# Changing a nanobody against an actinomycete regulatory protein

The target is a regulatory protein from Actinomycetes: MRTIPVNVSAFEAWLCVMLPEPRVANPDTGELRKDRETGQTMYSVGVCAIQGRNSSVIQVTVVGEPQGLILGAPVRVSDLEATPWDRDGRSGVAWRASALAPMQAPAGGRPSSSSAASAGPGATSRGEAR

The starting nanobody, numbered sequentially rather than by an antibody scheme: QVQLVESGGGLVRTGGSLRLSCAASGSIFSKSLVKWYRQAPGLQREWIATISSEEYQKYASSVEGRFTGSRENEETVYLYLNNLEPEDTAVYYCEVLDFESLEYYWGQGTQVTVSS

In silico complex, binder last:
Amino acid sequence: MRTIPVNVSAFEAWLCVMLPEPRVANPDTGELRKDRETGQTMYSVGVCAIQGRNSSVIQVTVVGEPQGLILGAPVRVSDLEATPWDRDGRSGVAWRASALAPMQAPAGGRPSSSSAASAGPGATSRGEAR
Amino acid sequence: QVQLVESGGGLVRTGGSLRLSCAASGSIFSKSLVKWYRQAPGLQREWIATISSEEYQKYASSVEGRFTGSRENEETVYLYLNNLEPEDTAVYYCEVLDFESLEYYWGQGTQVTVSS
Repeated sequence: MRTIPVNVSAFEAWLCVMLPEPRVANPDTGELRKDRETGQTMYSVGVCAIQGRNSSVIQVTVVGEPQGLILGAPVRVSDLEATPWDRDGRSGVAWRASALAPMQAPAGGRPSSSSAASAGPGATSRGEAR
Repeated sequence: QVQLVESGGGLVRTGGSLRLSCAASGSIFSKSLVKWYRQAPGLQREWIATISSEEYQKYASSVEGRFTGSRENEETVYLYLNNLEPEDTAVYYCEVLDFESLEYYWGQGTQVTVSS
């Protein structure tokens, strides 16, 4: 199985089209899927990739609940990866990102959130709304 | 299956204005991604607008500043066409992605004709 990094900046925009929902591990009990390394609940977010005249909807998994996402608004997508899978004659793609955050966080409104030093070393998100 | 109906087209003079509407048989517009397209006779369909919320609206350069999308209720969305020119003559279409169902819906179009 191969994981393929996605060039997020090649797209014009990424929009939130489904708010975060916890992933269910056992639908009979409602038990939630947890990340083995952190113990945090895994969330699924619907995002729409805009490229030229086209749009495509994918569901992206992240560890922990993303905060501040707004339906229809731009999302900053970090480290997006596609993992093709094939099981029992079915196939698909699993989408994962290290973070999903609102794009509308300019430096003036929240200096710590727009600074790499405030978000930790190397924690930078890039996206295009235009 | 939800049906979309565009309306509000017609004949207007150069410099005139129209309001196009895209109506649905349900309340799918409360949270949606709306695209507008147009097709002039003998040409390929042209994308002209993508509107999802007040935070995301994008327009083709040919219409930017003249056309504005709006949502006024849960069953109807609008496209305001201002300062129309003969080159804007086309059949106008809406496409909607409903955020709840993640399904796409298309309308059948409304004719806009701009005369000198």

All structures and binding outcomes here are computed predictions, not laboratory measurements.

## Trial 1: L33->V/S52->G

The binder's L33, in CDR1, grazes target L15, C48, I50 and S55, while its S52, in CDR2, hydrogen-bonds to the backbone of target G72. Does the L33->V/S52->G variant lose predicted affinity?

Yes, it does, and no reliable binding pose emerges. Glycine lacks serine's hydroxyl and valine has less reach than leucine, so either could be responsible. The starting design remains the parent, the best design so far, on which each trial builds.

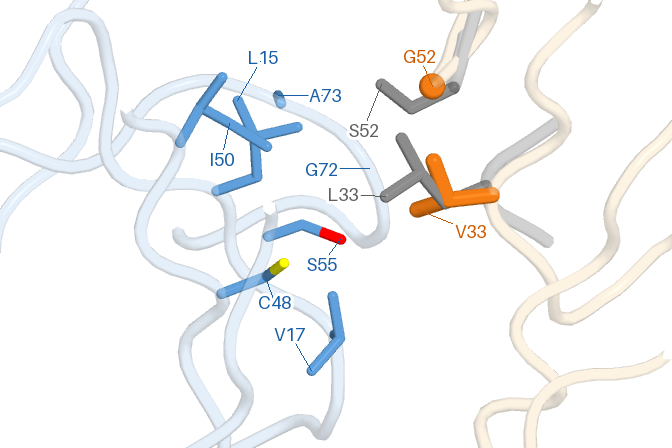
L33->V/S52->G near target L15, I50 and G72, with old side chains gray, new ones orange and target residues blue. Only one of the repeated predictions is pictured each time, with dashes for its possible hydrogen bonds; the discussion ignores those that don't recur across predictions.

## Trial 2: Y56->W/K58->R

In CDR2, Y56 rests against target A13, L15 and P74, and K58 brushes target E12. Could Y56->W/K58->R cost the binder some of its grip?

No, the predicted grip stays about as before, and the parent is kept. In a shifted pose, W56 adds target I50, while R58 only skims target E12 and A129. The extra packing may be worth little, or the two changes may offset each other.

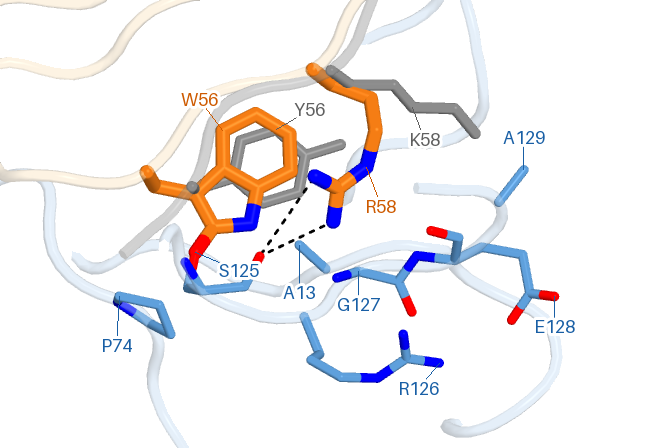
Y56->W/K58->R with target A13, P74 and A129.

## Trial 3: L33->P/E55->D/F99->V/L102->R

In CDR3, F99 lies against target V17, L71 and G72, and L102 against target M18 and V57. Binder L33 has its light contacts, and CDR2's E55 grazes target A73, P74 and Q104. Is L33->P/E55->D/F99->V/L102->R expected to enhance or reduce affinity?

It is expected to reduce it greatly, leaving no dependable pose, so the parent stands. Shrinking F99 and putting a charge at 102 probably suit this nonpolar surface poorly, and proline may distort the backbone.

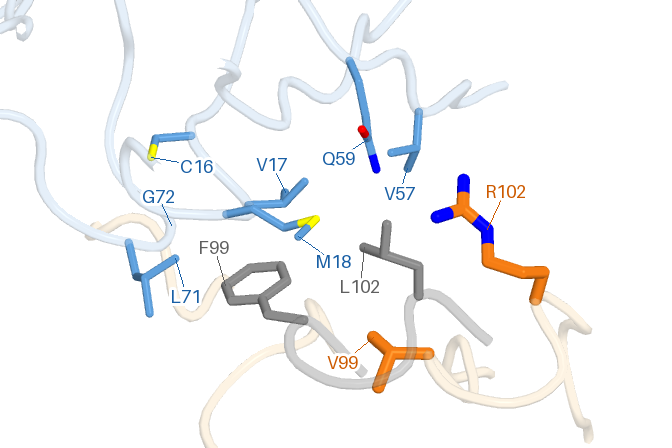
F99->V/L102->R with target V17, M18, V57 and L71.

## Trial 4: S53->N/Y104->F

CDR2's S53 lightly touches target G72 and A73, and CDR3's Y104 just reaches target S55. Would S53->N/Y104->F likely compromise the binder's hold?

No, the hold is predicted to tighten, and this variant becomes the parent. N53 hydrogen-bonds to the backbone of target L71, while F104 has no lasting contact. The pose shifts, bringing binder E54 against target I70, G72 and A73. Asparagine's longer reach plausibly helps secure this target loop, though the two changes are not tested separately.

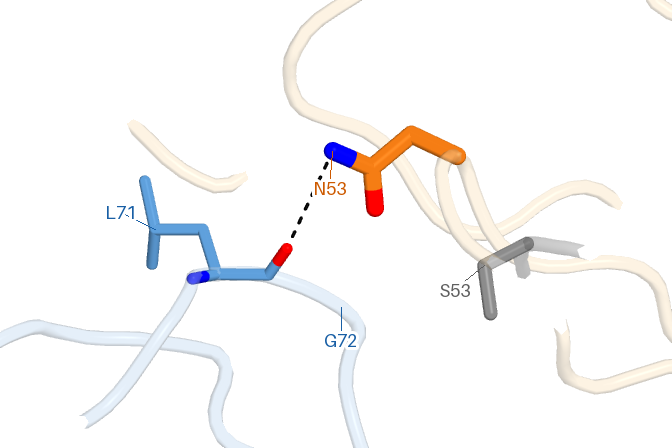
S53->N beside target L71 and G72.

## Trial 5: Y56->K/L97->V/L102->S/F104->L

Binder Y56 now covers target A13 and L15. In CDR3, L97 skims target V17 and V57, L102 meets target M18, and F104 has no regular partner. Is Y56->K/L97->V/L102->S/F104->L predicted to improve on the parent?

No, it is a large step backward and is dropped. The variant cannot be placed with confidence, perhaps because lysine and serine bring polar groups to hydrophobic parts of the target.

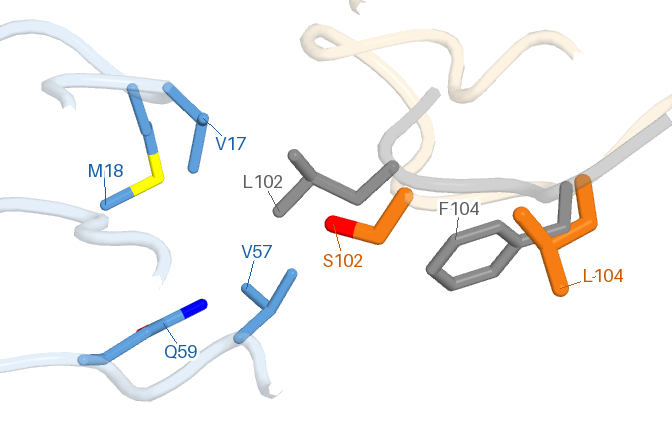
L102->S/F104->L with target V17, M18 and V57.

## Trial 6: N53->H/Y56->V

Binder N53 bonds to the backbone of target L71, and binder Y56 sits on target A13 and L15. Which way does predicted affinity move with N53->H/Y56->V?

Sharply downward, with no trustworthy pose, so the parent stays. Histidine may not reproduce asparagine's hydrogen-bond geometry, and valine is probably too small to replace an aromatic ring.

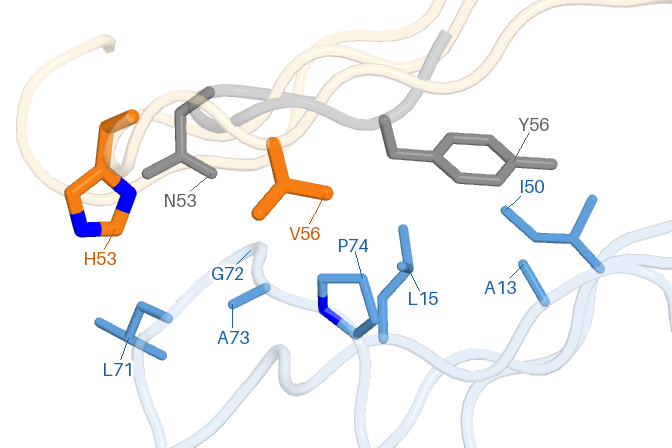
N53->H/Y56->V with target A13, L15 and L71.

## Trial 7: E54->W/E55->G/Y56->W/K58->H

Along CDR2, E54 lies against target I70, G72 and A73, E55 has no stable contact, Y56 covers target A13 and L15, and K58 brushes target E12. Does the E54->W/E55->G/Y56->W/K58->H variant lose affinity?

No, it gains predicted affinity and becomes the parent. As the pose shifts, W54 keeps the glutamate's contacts and adds target P74, W56 adds target I50 and P74, and H58 rests against target E12 and hydrogen-bonds to it. Broad indole rings seem to suit this nonpolar patch. Since Y56->W brings no net gain in trial 2, the benefit probably depends on the other changes or on the combination.

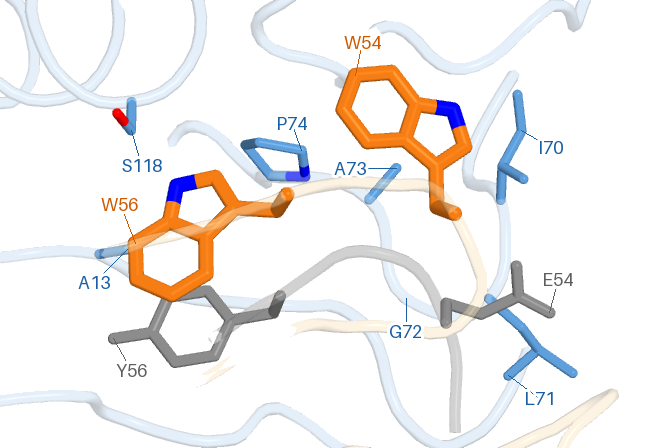
E54->W/Y56->W with target A13, I70, A73 and P74.

## Trial 8: L33->P/W56->F/F99->Y/F104->L

Binder W56 contacts target A13, L15, I50 and P74, and binder F99 contacts target V17, L71 and G72. More faintly, L33 touches target L15, C48 and I50, and F104 touches target S55. Could L33->P/W56->F/F99->Y/F104->L cost the binder some grip?

Yes, the modelled grip loosens greatly, no convincing pose remains, and the parent is retained. Proline, also present in trial 3, is one suspect. A smaller ring at 56 or a hydroxyl near nonpolar residues at 99 could also hurt.

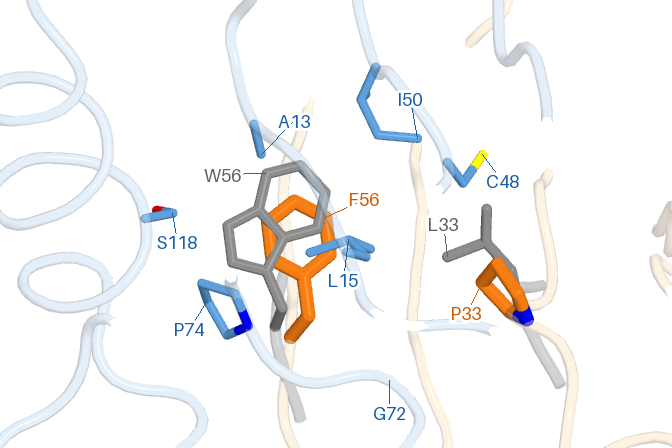
L33->P/W56->F with target A13, L15, C48 and I50.

## Trial 9: I28->F/S101->T

Neither I28 in CDR1 nor S101 in CDR3 touches the target consistently. Is I28->F/S101->T expected to enhance or reduce affinity?

It is expected to enhance it, and both changes enter the parent. Neither new residue makes a steady contact, but the pose shifts. Binder K35, L97 and L102 gain packing against target S55, V57 and V17, respectively. Meanwhile binder Y37 loses a hydrogen bond to the backbone of target R53, and W56 loses target P74. The effect may be indirect, through loop shape, but the contacts do not settle it.

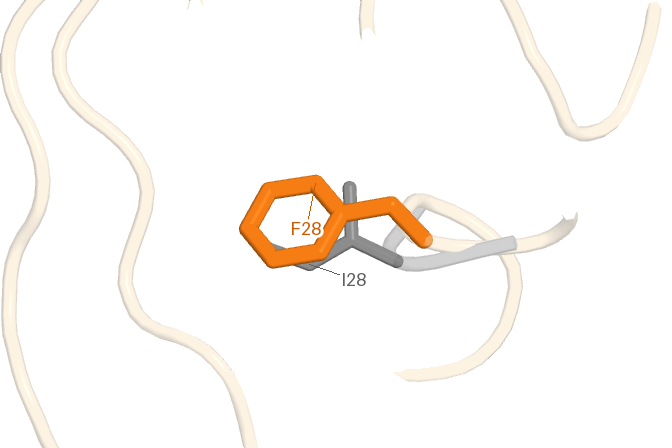
I28->F, with no target residue near enough to draw.

## Trial 10: S30->K/L33->M

In CDR1, S30 has no persistent contact, and L33 grazes target L15, C48, I50 and S55. Would S30->K/L33->M likely compromise the hold?

Yes, the predicted hold weakens severely, and the parent is unchanged. K30 finds no steady partner, while M33 presses against target C48 and I50 in a shifted pose. Closer contact need not help: the longer methionine may nudge the binder out of a better fit.

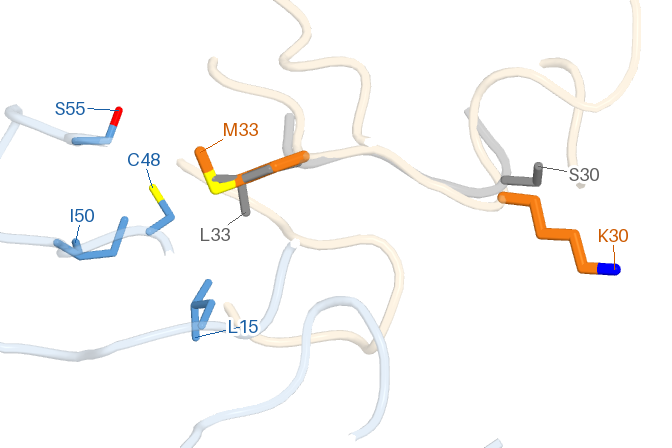
S30->K/L33->M with target L15, C48, I50 and S55.

## Trial 11: F28->I/W54->V/Q57->E/H58->K

Binder W54 now spans target G72, A73, P74, R110 and P111, and H58 hydrogen-bonds to target E12. Binder F28 and Q57 lack stable contacts. Is F28->I/W54->V/Q57->E/H58->K predicted to be an improvement?

No, it falls far behind the parent and is set aside. V54 keeps only target G72 and A73, K58 touches target E12 without the hydrogen bond, and E57 skims target G109 and R110. The pose shifts, and W56 regains target P74. Losing the large ring and the bond probably matters, though reversing the change at 28 may contribute.

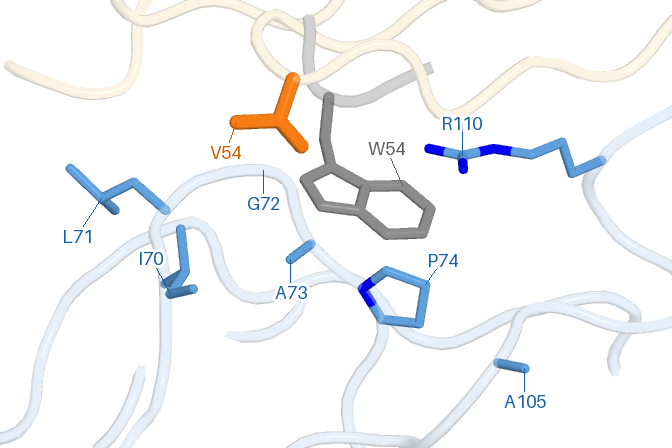
W54->V with target G72, A73, P74 and R110.

## Trial 12: L33->H/W56->Q

Binder W56 rests on target A13, L15 and I50, and binder L33 brushes target L15, C48, I50 and S55. In which direction does affinity move with L33->H/W56->Q?

Predicted affinity moves steeply downward, and the parent stays. No pose is reliable, plausibly because both changes offer more polar side chains to the greasy patch around target L15 and I50.

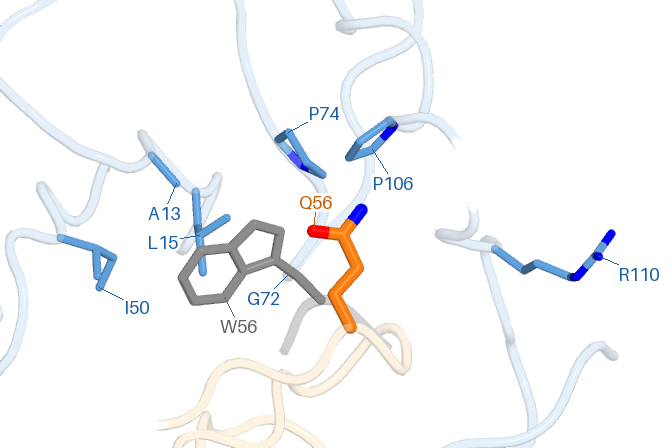
W56->Q with target A13, L15 and I50.

## Trial 13: L33->M/E100->D

Binder L33 sits lightly on that same patch, while CDR3's E100 has no regular target partner. Does the L33->M/E100->D variant lose affinity?

Yes, much predicted affinity is lost, and neither change is kept. The pose shifts, M33 leans on target C48, and D100 makes no lasting contact. Methionine fares as poorly here as with a different companion in trial 10, making it the likelier cause, although it is never tried alone.

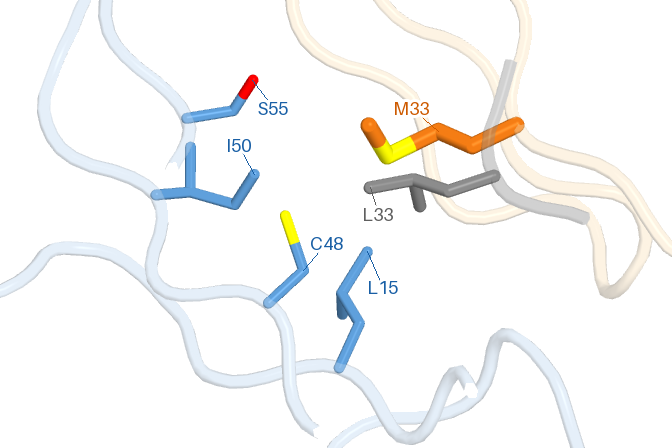
L33->M near target C48 and I50.

## Trial 14: L33->M/T50->S/S52->A/H58->K

In CDR2, T50 just reaches target G52, S52 bonds to the backbone of target G72, and H58 bonds to target E12. Binder L33 skims the patch around target I50. Could L33->M/T50->S/S52->A/H58->K loosen the grip?

Yes, the computed grip is far weaker, with no credible pose, so the parent carries on. Besides reintroducing methionine, the variant removes the hydroxyl at 52 and replaces the bonding histidine, any of which might contribute.

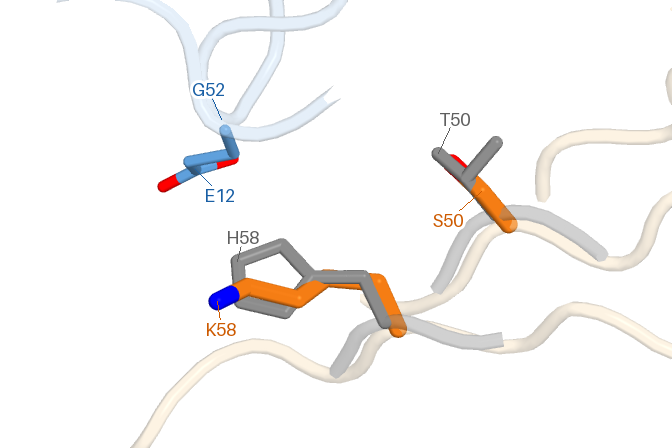
T50->S/H58->K with target E12 and G52.

## Trial 15: K31->N/G55->D/Y59->D/L97->I

CDR1's K31 lies along target L71, and CDR3's L97 against target V57. In CDR2, G55 and Y59 make no consistent contact. Is K31->N/G55->D/Y59->D/L97->I expected to enhance or reduce affinity?

A large reduction is expected, and the variant is discarded without a dependable pose. Shortening residue 31 and rebranching 97 may spoil their packing, while the aspartates could disturb CDR2. The cause remains uncertain.

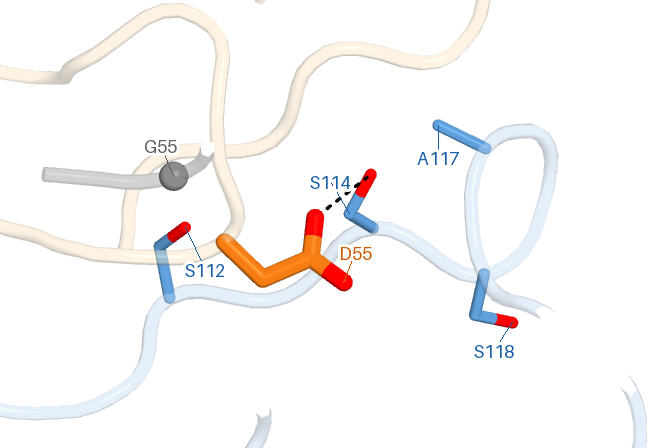
G55->D with target S112, S114, A117 and S118.

## Trial 16: K35->Y/H58->R

CDR1's K35 hydrogen-bonds to target S55 and to the backbone of target R53, while binder H58 bonds to target E12. Would K35->Y/H58->R likely compromise the hold?

Yes, the predicted hold weakens, and the parent remains. In a shifted pose, Y35 keeps the bond and packing with target S55 but loses the backbone bond. R58 only grazes target E12, and binder L33 settles against target L15. The lost hydrogen bonds are the likely cost, and a positive charge at 58 seems insufficient to engage the glutamate well.

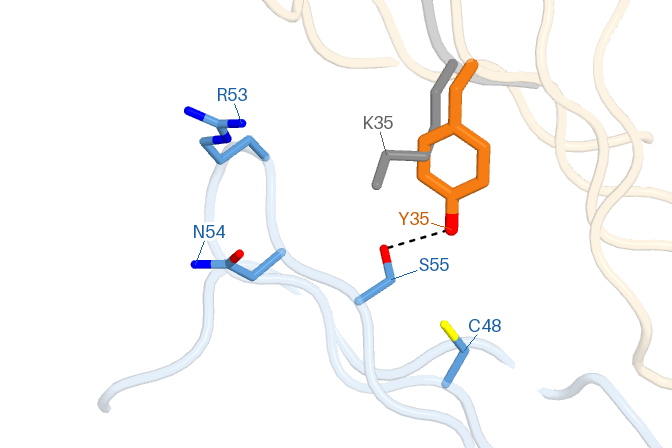
K35->Y with target R53, N54 and S55.

## Trial 17: L33->V/K35->R/G55->R/F99->G

Binder K35 bonds to target R53 and S55, and F99 covers target V17, L71 and G72. Binder L33 has only glancing contacts, and G55 has no steady ones. Is L33->V/K35->R/G55->R/F99->G predicted to surpass the parent?

No, it is a major setback with no convincing pose, and it is not kept. Glycine removes the whole ring at 99, probably leaving nonpolar surface uncovered, and arginine may fit poorly at 35.

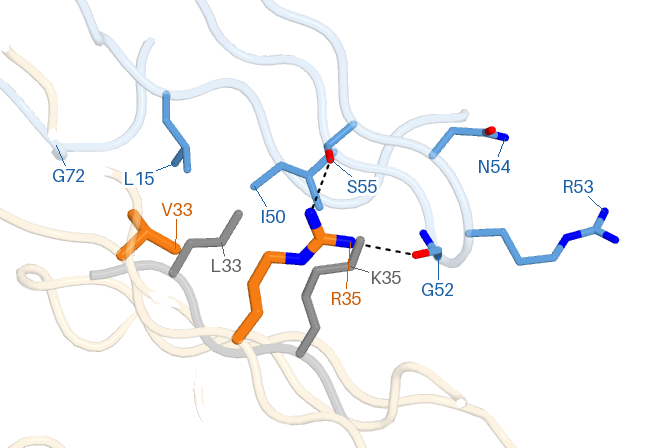
L33->V/K35->R with target L15, I50, R53 and S55.

## Trial 18: K35->R/S52->I

Binder K35 and S52 both hydrogen-bond to the target's backbone, at its R53 and G72, and K35 also bonds to target S55. Which way does affinity move with K35->R/S52->I?

It is predicted to drop sharply, with no reliable pose, so the parent stands. Isoleucine adds bulk and cannot make serine's side-chain bond, while arginine keeps lysine's charge but not its shape. Either could disrupt a close polar fit.

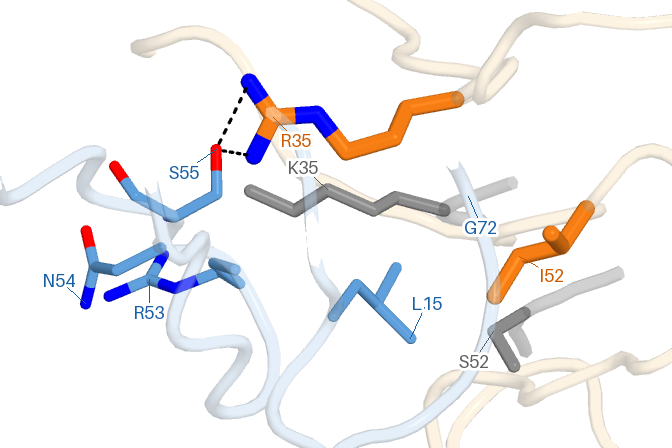
K35->R/S52->I with target R53, S55 and G72.

## What this target wants from a binder

The best design comes from trial 9 and carries I28->F/S53->N/E54->W/E55->G/Y56->W/K58->H/S101->T/Y104->F. It is predicted to bind far better than the start, with a confidently modelled interface.

Its sequence is: QVQLVESGGGLVRTGGSLRLSCAASGSFFSKSLVKWYRQAPGLQREWIATISNWGWQHYASSVEGRFTGSRENEETVYLYLNNLEPEDTAVYYCEVLDFETLEFYWGQGTQVTVSS

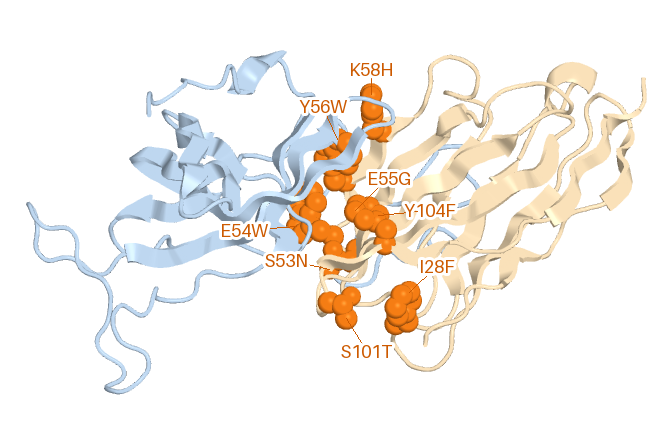
The final complex, with the target pale blue, the binder pale orange and side chains that differ from the start as orange spheres.

The predictions favor large aromatic side chains over the target's mostly nonpolar patches: W54 on target G72 to P74, R110 and P111, W56 on target A13, L15 and I50, and F99 on target V17, L71 and G72. Around them, binder K31, L97, L102 and F104 meet target L71, V57, V17 and S55, respectively, and framework W47 rests on target G52 and R53.

They also favor well-fitted hydrogen bonders: lysine at 35 for target S55 and the R53 backbone, serine at 52 and asparagine at 53 for the backbone of target G72 and L71, and histidine at 58 for target E12.

By these predictions, it is best to avoid shrinking the aromatics, making hydrophobic contacts polar, or assuming that one basic residue can replace another. Binder L33 is best left alone despite its light contacts, since every variant replacing it fares worse. Every trial combines changes, so these preferences are inferences, and residues without target contacts can matter too.